# Reading a nanobody interface on ribosomal protein uL10

The starting design is a 120-residue nanobody that sits along a helix of its target, large ribosomal subunit protein uL10 from Gammaproteobacteria.

Target sequence: MGLNLTSKQEIVAEIADVASKAYSLVAAEYHGLTVAHLTQLHARARENGVYLRVVKNTLARRALADTEFKAAEEKLVGPLVLAFSMEYPGAAARLWRDFFKENDKISTDIVKFVSISGEVLAGSEFERVAKLPTKEEGISMLMSCMLAPVAKLARTLDAVRQSKEAA

Starting design: QVQLQESGGGLVQPGGSLRLSCAASGSTSSIFLMGWYRQDPGKGRELVALISSSGYIDYAGSVKGRFTISRDNAKNTVYLEMSSLKPEDTAVYYCNAGTRDGYVYRGDFWGQGTQVTVSS

Co-folded model of the target and the binder:
């Protein structure tokens, strides 16, 4: 038993604060990643408005319980790294898309789920979420949906994805 | 550069109550987490209560149900309402503020401490 219970409660408090402010969450497995991969991810996260953290699932569940990401608690299985989009909705998904482009031997299957607008999506949907506009474009999009619930925004984004794929 | 000023400590009989205050000044917009810690003579500093800028609250098991942490956002002040005080609560109580630059933890700041003594 460790003497520092304080660090667990502090970690939960930090993650809860981040989650209350985040636009989206992307969760991926990390046990197949090298230290170099994780270092690259952390550096890119700082540059792109993404809060990136490896955290025990029990602590993450406590942190997400009272946030829009509470539905993601059930998906917290296995060793995960969490990426929260802090500046625009697609930031964390774009972080992973760019990571896979630079590391083509790493399977995209390590992305286990995406949570946005109170919904939890299959991990493969991260590519669609990565196409969401930047901060400036995302602000315009959010303003156009201001009279709509958060779930409507997610359905709107899915419809845009489907129309682009049909083209 | 966050400065923390604690007040409200003192001597109280068992079963009594005290209210501690911690006023934050300086770069207060960087504060994402505030809390109270206490230190017994000869022991390490232990967490008592936390409150985040988003309103998340947590307590040490030994004080849950007896202590209440709260925040006055207008005054950048955090309070600890201590009730049903026991001799075991005797300690120096320290305020702490965790700070963040953007989304990166930058470290924390401590007050000078205030003595709470519970004795018959």

Numbering is sequential along each chain and follows no antibody scheme. The binder's CDR1, CDR2 and nearby framework cover the target helix from Q9 to K21, while CDR3 reaches across to target R46, Y51, M86 and E87. All structures and effects here are computed, and none has been confirmed by experiment. Each design makes swaps in the running best, initially the starting design.

## CDR1 and CDR3

Q: Binder L33 rests against target A13. If we introduce L33R, should we expect the binder to improve?

A: No, expect a steep decline. No reliable pose emerges, but a long, charged arginine probably suits this small nonpolar patch poorly.

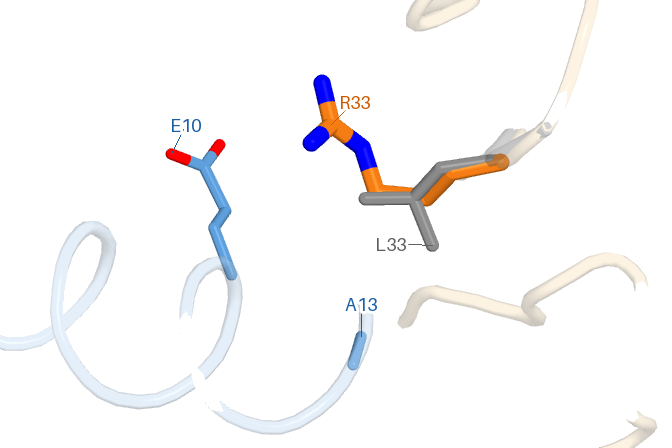
L33R is overlaid on the earlier pose near target E10 and A13, with the old side chain gray, the new one orange and target residues blue. In every panel, a dashed line is a polar contact in that particular model; a bond that most other predictions lack is treated as absent in the text.

Q: Binder L33 touches target A13, and binder V104 touches target R46. True or false: L33R with V104Y would cost some binding?

A: True, much of the predicted binding is lost, and the binder's placement is uncertain. L33R alone does similar damage, so this says little about V104Y.

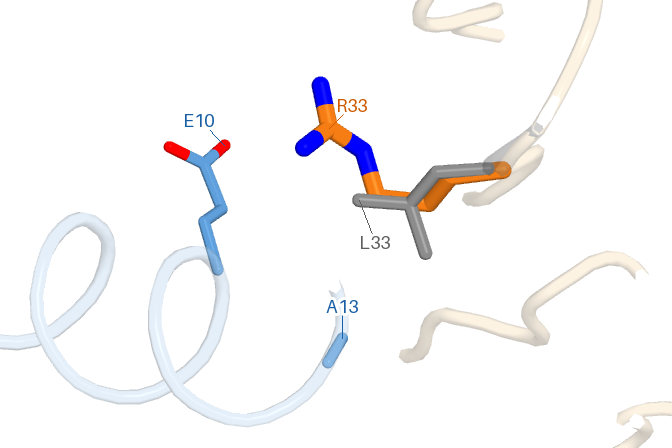
L33R is laid onto the earlier pose beside target E10 and A13.

Q: Binder R100 forms a salt bridge with target D17, close to the like charge of target K21, while binder D108 has no steady contact. What does R100L with D108S do to binding?

A: It severely impairs predicted binding and leaves no dependable pose. Losing the salt bridge may outweigh any relief from repulsion, though neither swap is isolated.

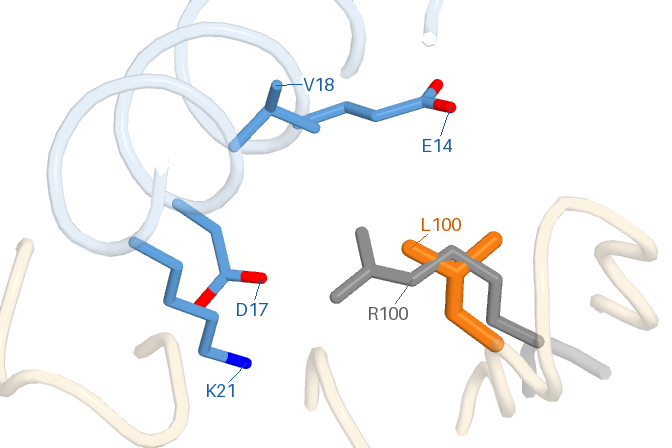
R100L is superimposed on the earlier pose among target E14, D17, V18 and K21.

## Around CDR2

Q: Binder Y59 makes a backbone hydrogen bond to target Q9. Could you check whether the Y59R version beats the running best?

A: It is predicted to be a far poorer binder, with no settled pose. Arginine has the same backbone, so that contact does not explain the result.

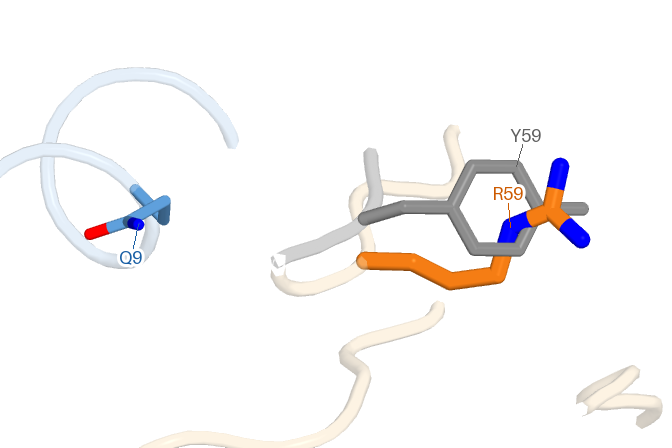
Y59R is shown beside target Q9.

Q: Binder L33 meets target A13, and binder S52 lies against target D17. If we introduce L33R and S52A, should we expect improvement?

A: No, expect a large decline and an unresolved placement. S52A does not rescue L33R, and its own effect is unknown.

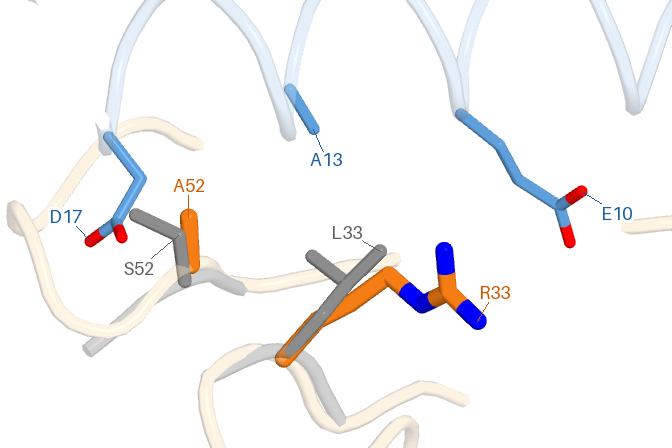
L33R and S52A are overlaid on the earlier pose with target E10, A13 and D17.

Q: Binder L50 nestles against target Q9 and E10. True or false: L50Y would cost some binding?

A: True, modelled binding falls sharply, and the binder cannot be placed reliably. A bulkier, rigid ring may not fit against the helix here.

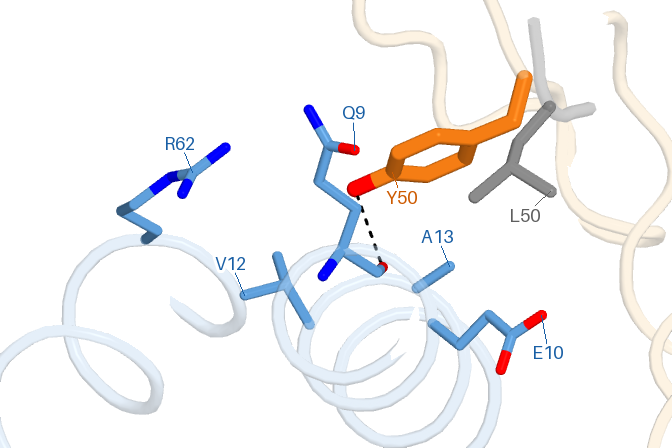
L50Y appears with target Q9, E10, V12, A13 and R62.

Q: Binder S53 hydrogen-bonds to target D17 and K21, while binder D108 has no regular partner. What does S53D with D108S do?

A: It greatly impairs predicted binding, with no trustworthy pose. A new carboxylate beside target D17 plausibly causes repulsion, but the swaps cannot be judged separately.

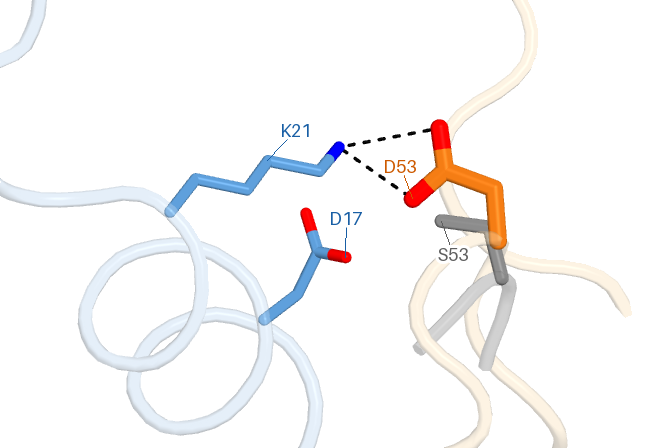
S53D is drawn with target D17 and K21.

Q: Binder D58 hydrogen-bonds to target Q9 and pairs with target R62, while binder R100 pairs with target D17. Is the D58E, R100F version better than the running best?

A: No, it is expected to bind far worse, and its pose is doubtful. Glutamate keeps the charge but may overreach, and phenylalanine cannot form a salt bridge. Either could be responsible.

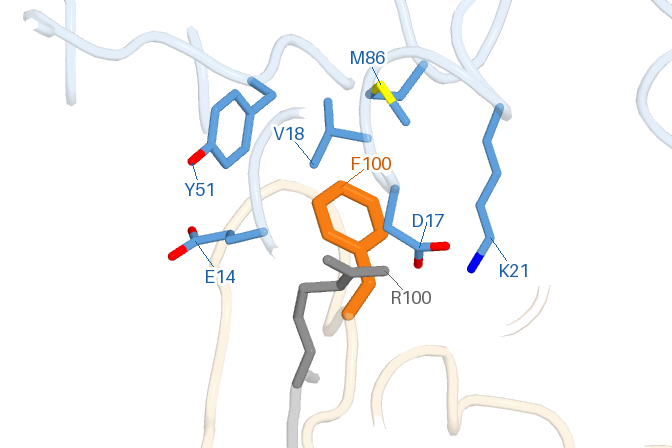
R100F is shown among target E14, D17, V18, K21, Y51 and M86.

Q: Binder S54 hydrogen-bonds to target D17 through backbone and side chain, and binder D58 engages target Q9 and R62. Should we expect S54N with D58Q to help?

A: No, expect a major decline, without a convincing pose. Neutral glutamine would give up the salt bridge to target R62, and asparagine might crowd the loop.

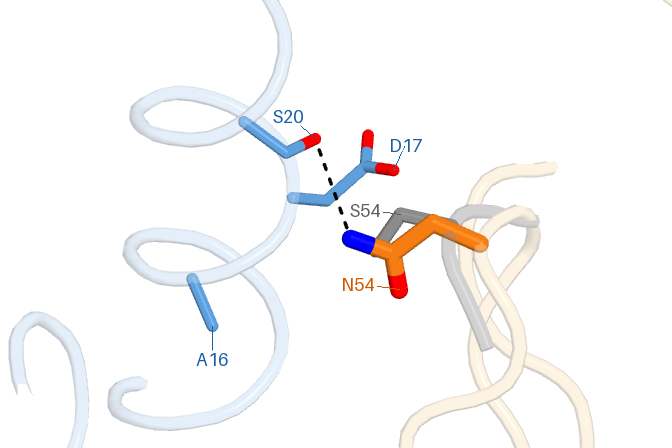
S54N appears beside target A16, D17 and S20.

## CDR3 and the target strand

Q: Binder V104 leans on target R46. True or false: V104Y alone would cost some binding?

A: False, it gains predicted binding and becomes the running best. The tyrosine touches target R46, V50 and Y51 and hydrogen-bonds to the backbone of target V50 and L52. It likely helps by carrying a hydroxyl to a strand that valine cannot reach. In the earlier pairing, L33R apparently masks this benefit.

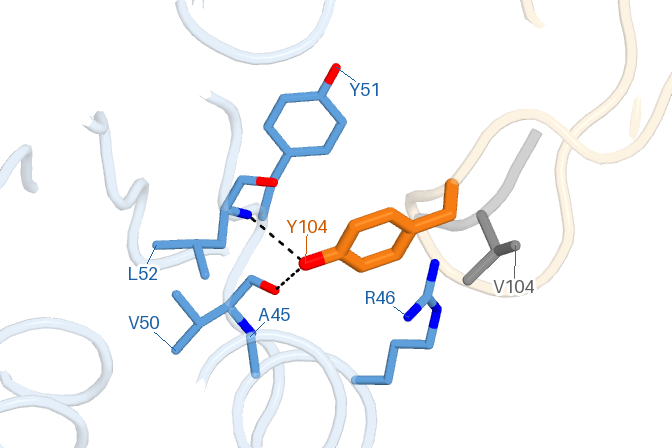
V104Y is shown with target A45, R46, V50, Y51 and L52.

Q: Binder R100 pairs with target D17, and binder Y104 now holds the target strand. What does R100F with Y104G do?

A: It badly impairs computed binding, and no clear pose remains. The swaps remove the groups behind the salt bridge and the strand hydrogen bonds, so both may contribute.

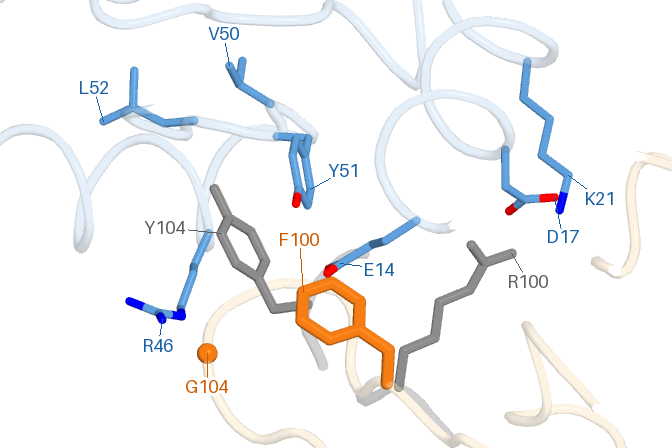
Y104G and R100F are laid onto the earlier pose with target E14, D17, K21, R46, V50, Y51 and L52.

Q: Binder Y104 bonds to the backbone of target V50 and L52. Would you rate the Y104W version above the running best?

A: No, it is a much poorer binder in the prediction. Tryptophan contacts target A45, R46 and Y51 but loses the backbone hydrogen bonds. Aromatic bulk seems no substitute for a well-placed hydroxyl.

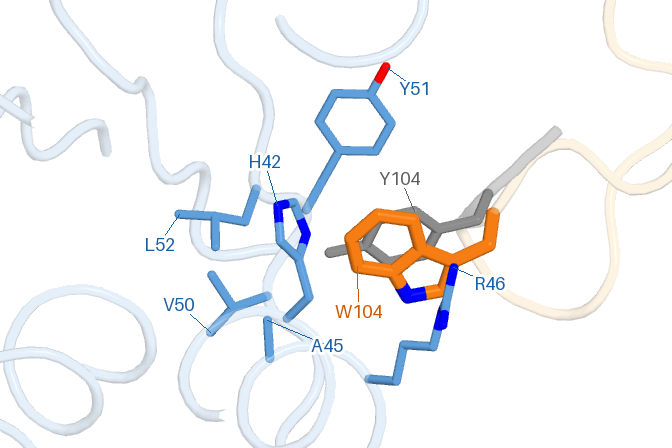
Y104W is drawn among target H42, A45, R46, V50, Y51 and L52.

Q: Binder Y59 bonds to target Q9, while binder Y103 lies against target G49, Y51, M86 and E87 and hydrogen-bonds to the last. If we introduce Y59N and Y103K, should the binder improve?

A: No, expect a sharp decline, with the placement uncertain. Lysine could attract target E87 but probably cannot replace the ring's broad packing. Y59N may also contribute.

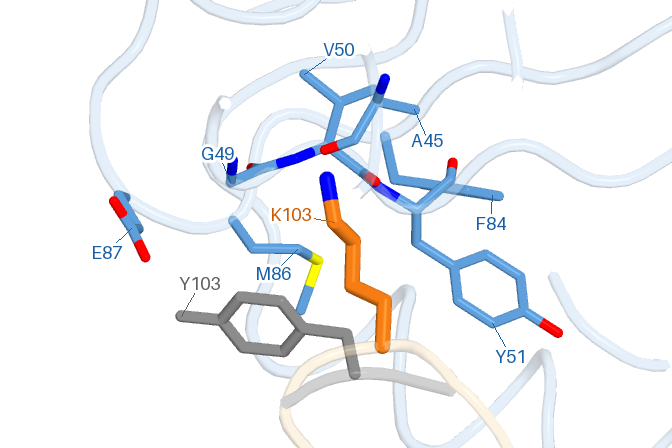
Y103K is overlaid on the earlier pose near target G49, Y51, M86 and E87.

## The loops along helix and strand

Q: In the running best, binder S54 hydrogen-bonds to target D17 and S20, and binder D108 has no stable contact. True or false: S54G with D108S would cost some binding?

A: False, predicted binding improves, and both swaps join V104Y in the running best. Glycine keeps only the backbone hydrogen bond to target D17, and binder S108 finds no steady partner, so the contacts do not explain the gain. Glycine might ease the loop's turn, but neither swap can be credited alone.

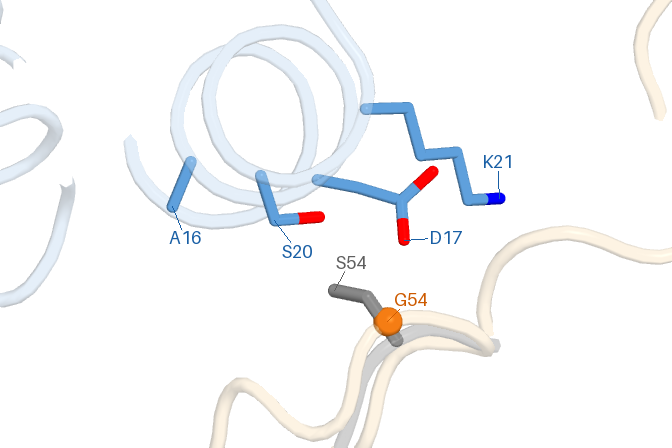
S54G appears with target A16, D17, S20 and K21.

Q: Binder F32 rests on target E14 and D17, and binder R100 pairs with that same aspartate. What does F32H with R100Y do?

A: It strongly impairs modelled binding. Histidine only grazes target D17 and K21, while the new tyrosine trades the salt bridge for packing against target V18 and Y51. Binder Y104 also loses its hold on target V50, Y51 and L52, suggesting that the disturbance spreads along CDR3.

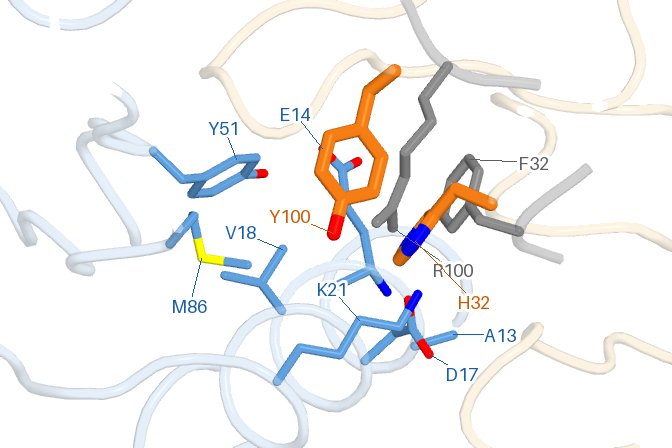
R100Y and F32H are shown near target E14, D17, V18, K21 and Y51.

Q: Binder Y104 touches target R46 and Y51 and bonds to the strand backbone. Can you tell whether the Y104F version outdoes the running best?

A: It is predicted to bind far more poorly. Phenylalanine retains only the contact with target R46. Elsewhere, binder F32 loses its packing against target D17, as does binder Y103 against target E87. Only a hydroxyl is removed, so its hydrogen bonds likely anchor the loop, which also fits the results with valine and tryptophan.

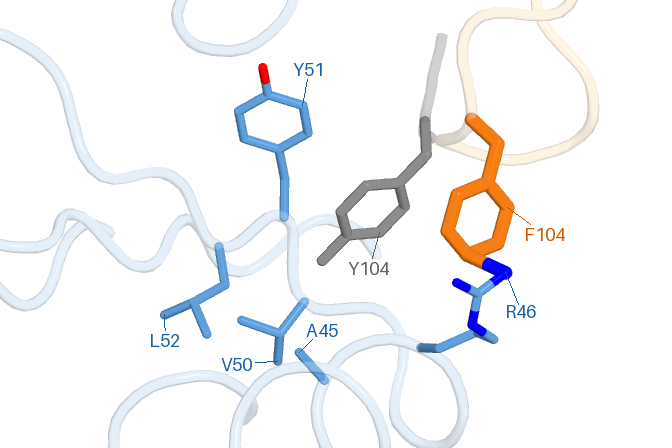
Y104F is drawn beside target A45, R46, V50, Y51 and L52.

Q: Binder G54 makes a backbone hydrogen bond to target D17, and binder Y56 covers target V12, A13 and A16. If we introduce G54S and Y56F, should we expect improvement?

A: No, expect a large decline. Serine regains hydrogen bonds to target D17 and S20, and phenylalanine touches the same residues as tyrosine, so the contacts leave the loss unexplained. Glycine's flexibility, the tyrosine hydroxyl or both may matter.

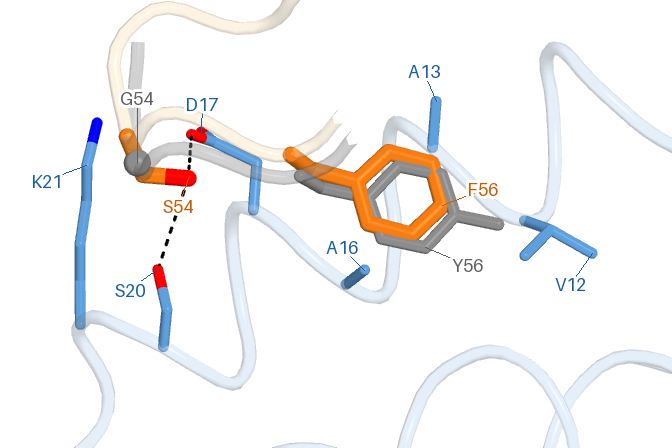
Y56F and G54S appear with target V12, A13, A16, D17, S20 and K21.

## The whole interface

The best design overall carries S54G, V104Y and D108S. It is predicted to bind far better than the starting design, with a confidently modelled interface.

Final design: QVQLQESGGGLVQPGGSLRLSCAASGSTSSIFLMGWYRQDPGKGRELVALISSGGYIDYAGSVKGRFTISRDNAKNTVYLEMSSLKPEDTAVYYCNAGTRDGYYYRGSFWGQGTQVTVSS

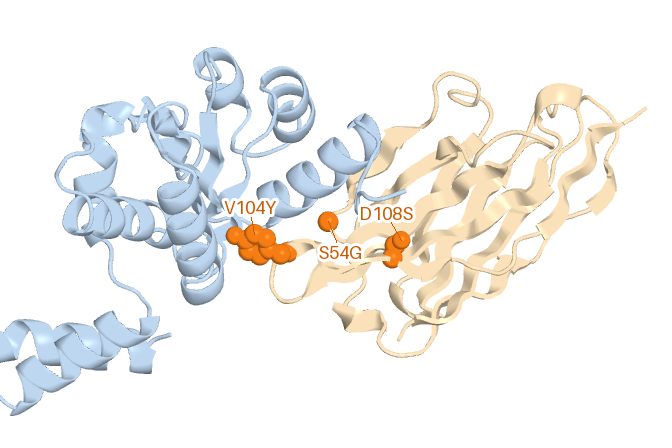
The final complex shows the target in pale blue and the binder in pale orange, with side chains that differ from the start as orange spheres.

Along the target helix, the predictions favor keeping nonpolar packing from binder F32, L33, L47, L50 and Y56, together with matched polar partners: binder Y37 for target E10, binder D58 for target Q9 and R62, and binder R100 for target D17. The small binder residues S52, S53 and G54 also hydrogen-bond to that aspartate, although glycine's advantage is seen only alongside other swaps. In CDR3, they favor tyrosine at 103 against target M86 and E87 and, most clearly, tyrosine at 104, whose hydroxyl reaches the strand backbone.

They argue against arginine at binder positions 33 and 59, tyrosine at 50, and phenylalanine or tryptophan at 104. On the weaker evidence of paired swaps, they also discourage an acid at binder position 53 and replacing binder D58, R100 or Y103.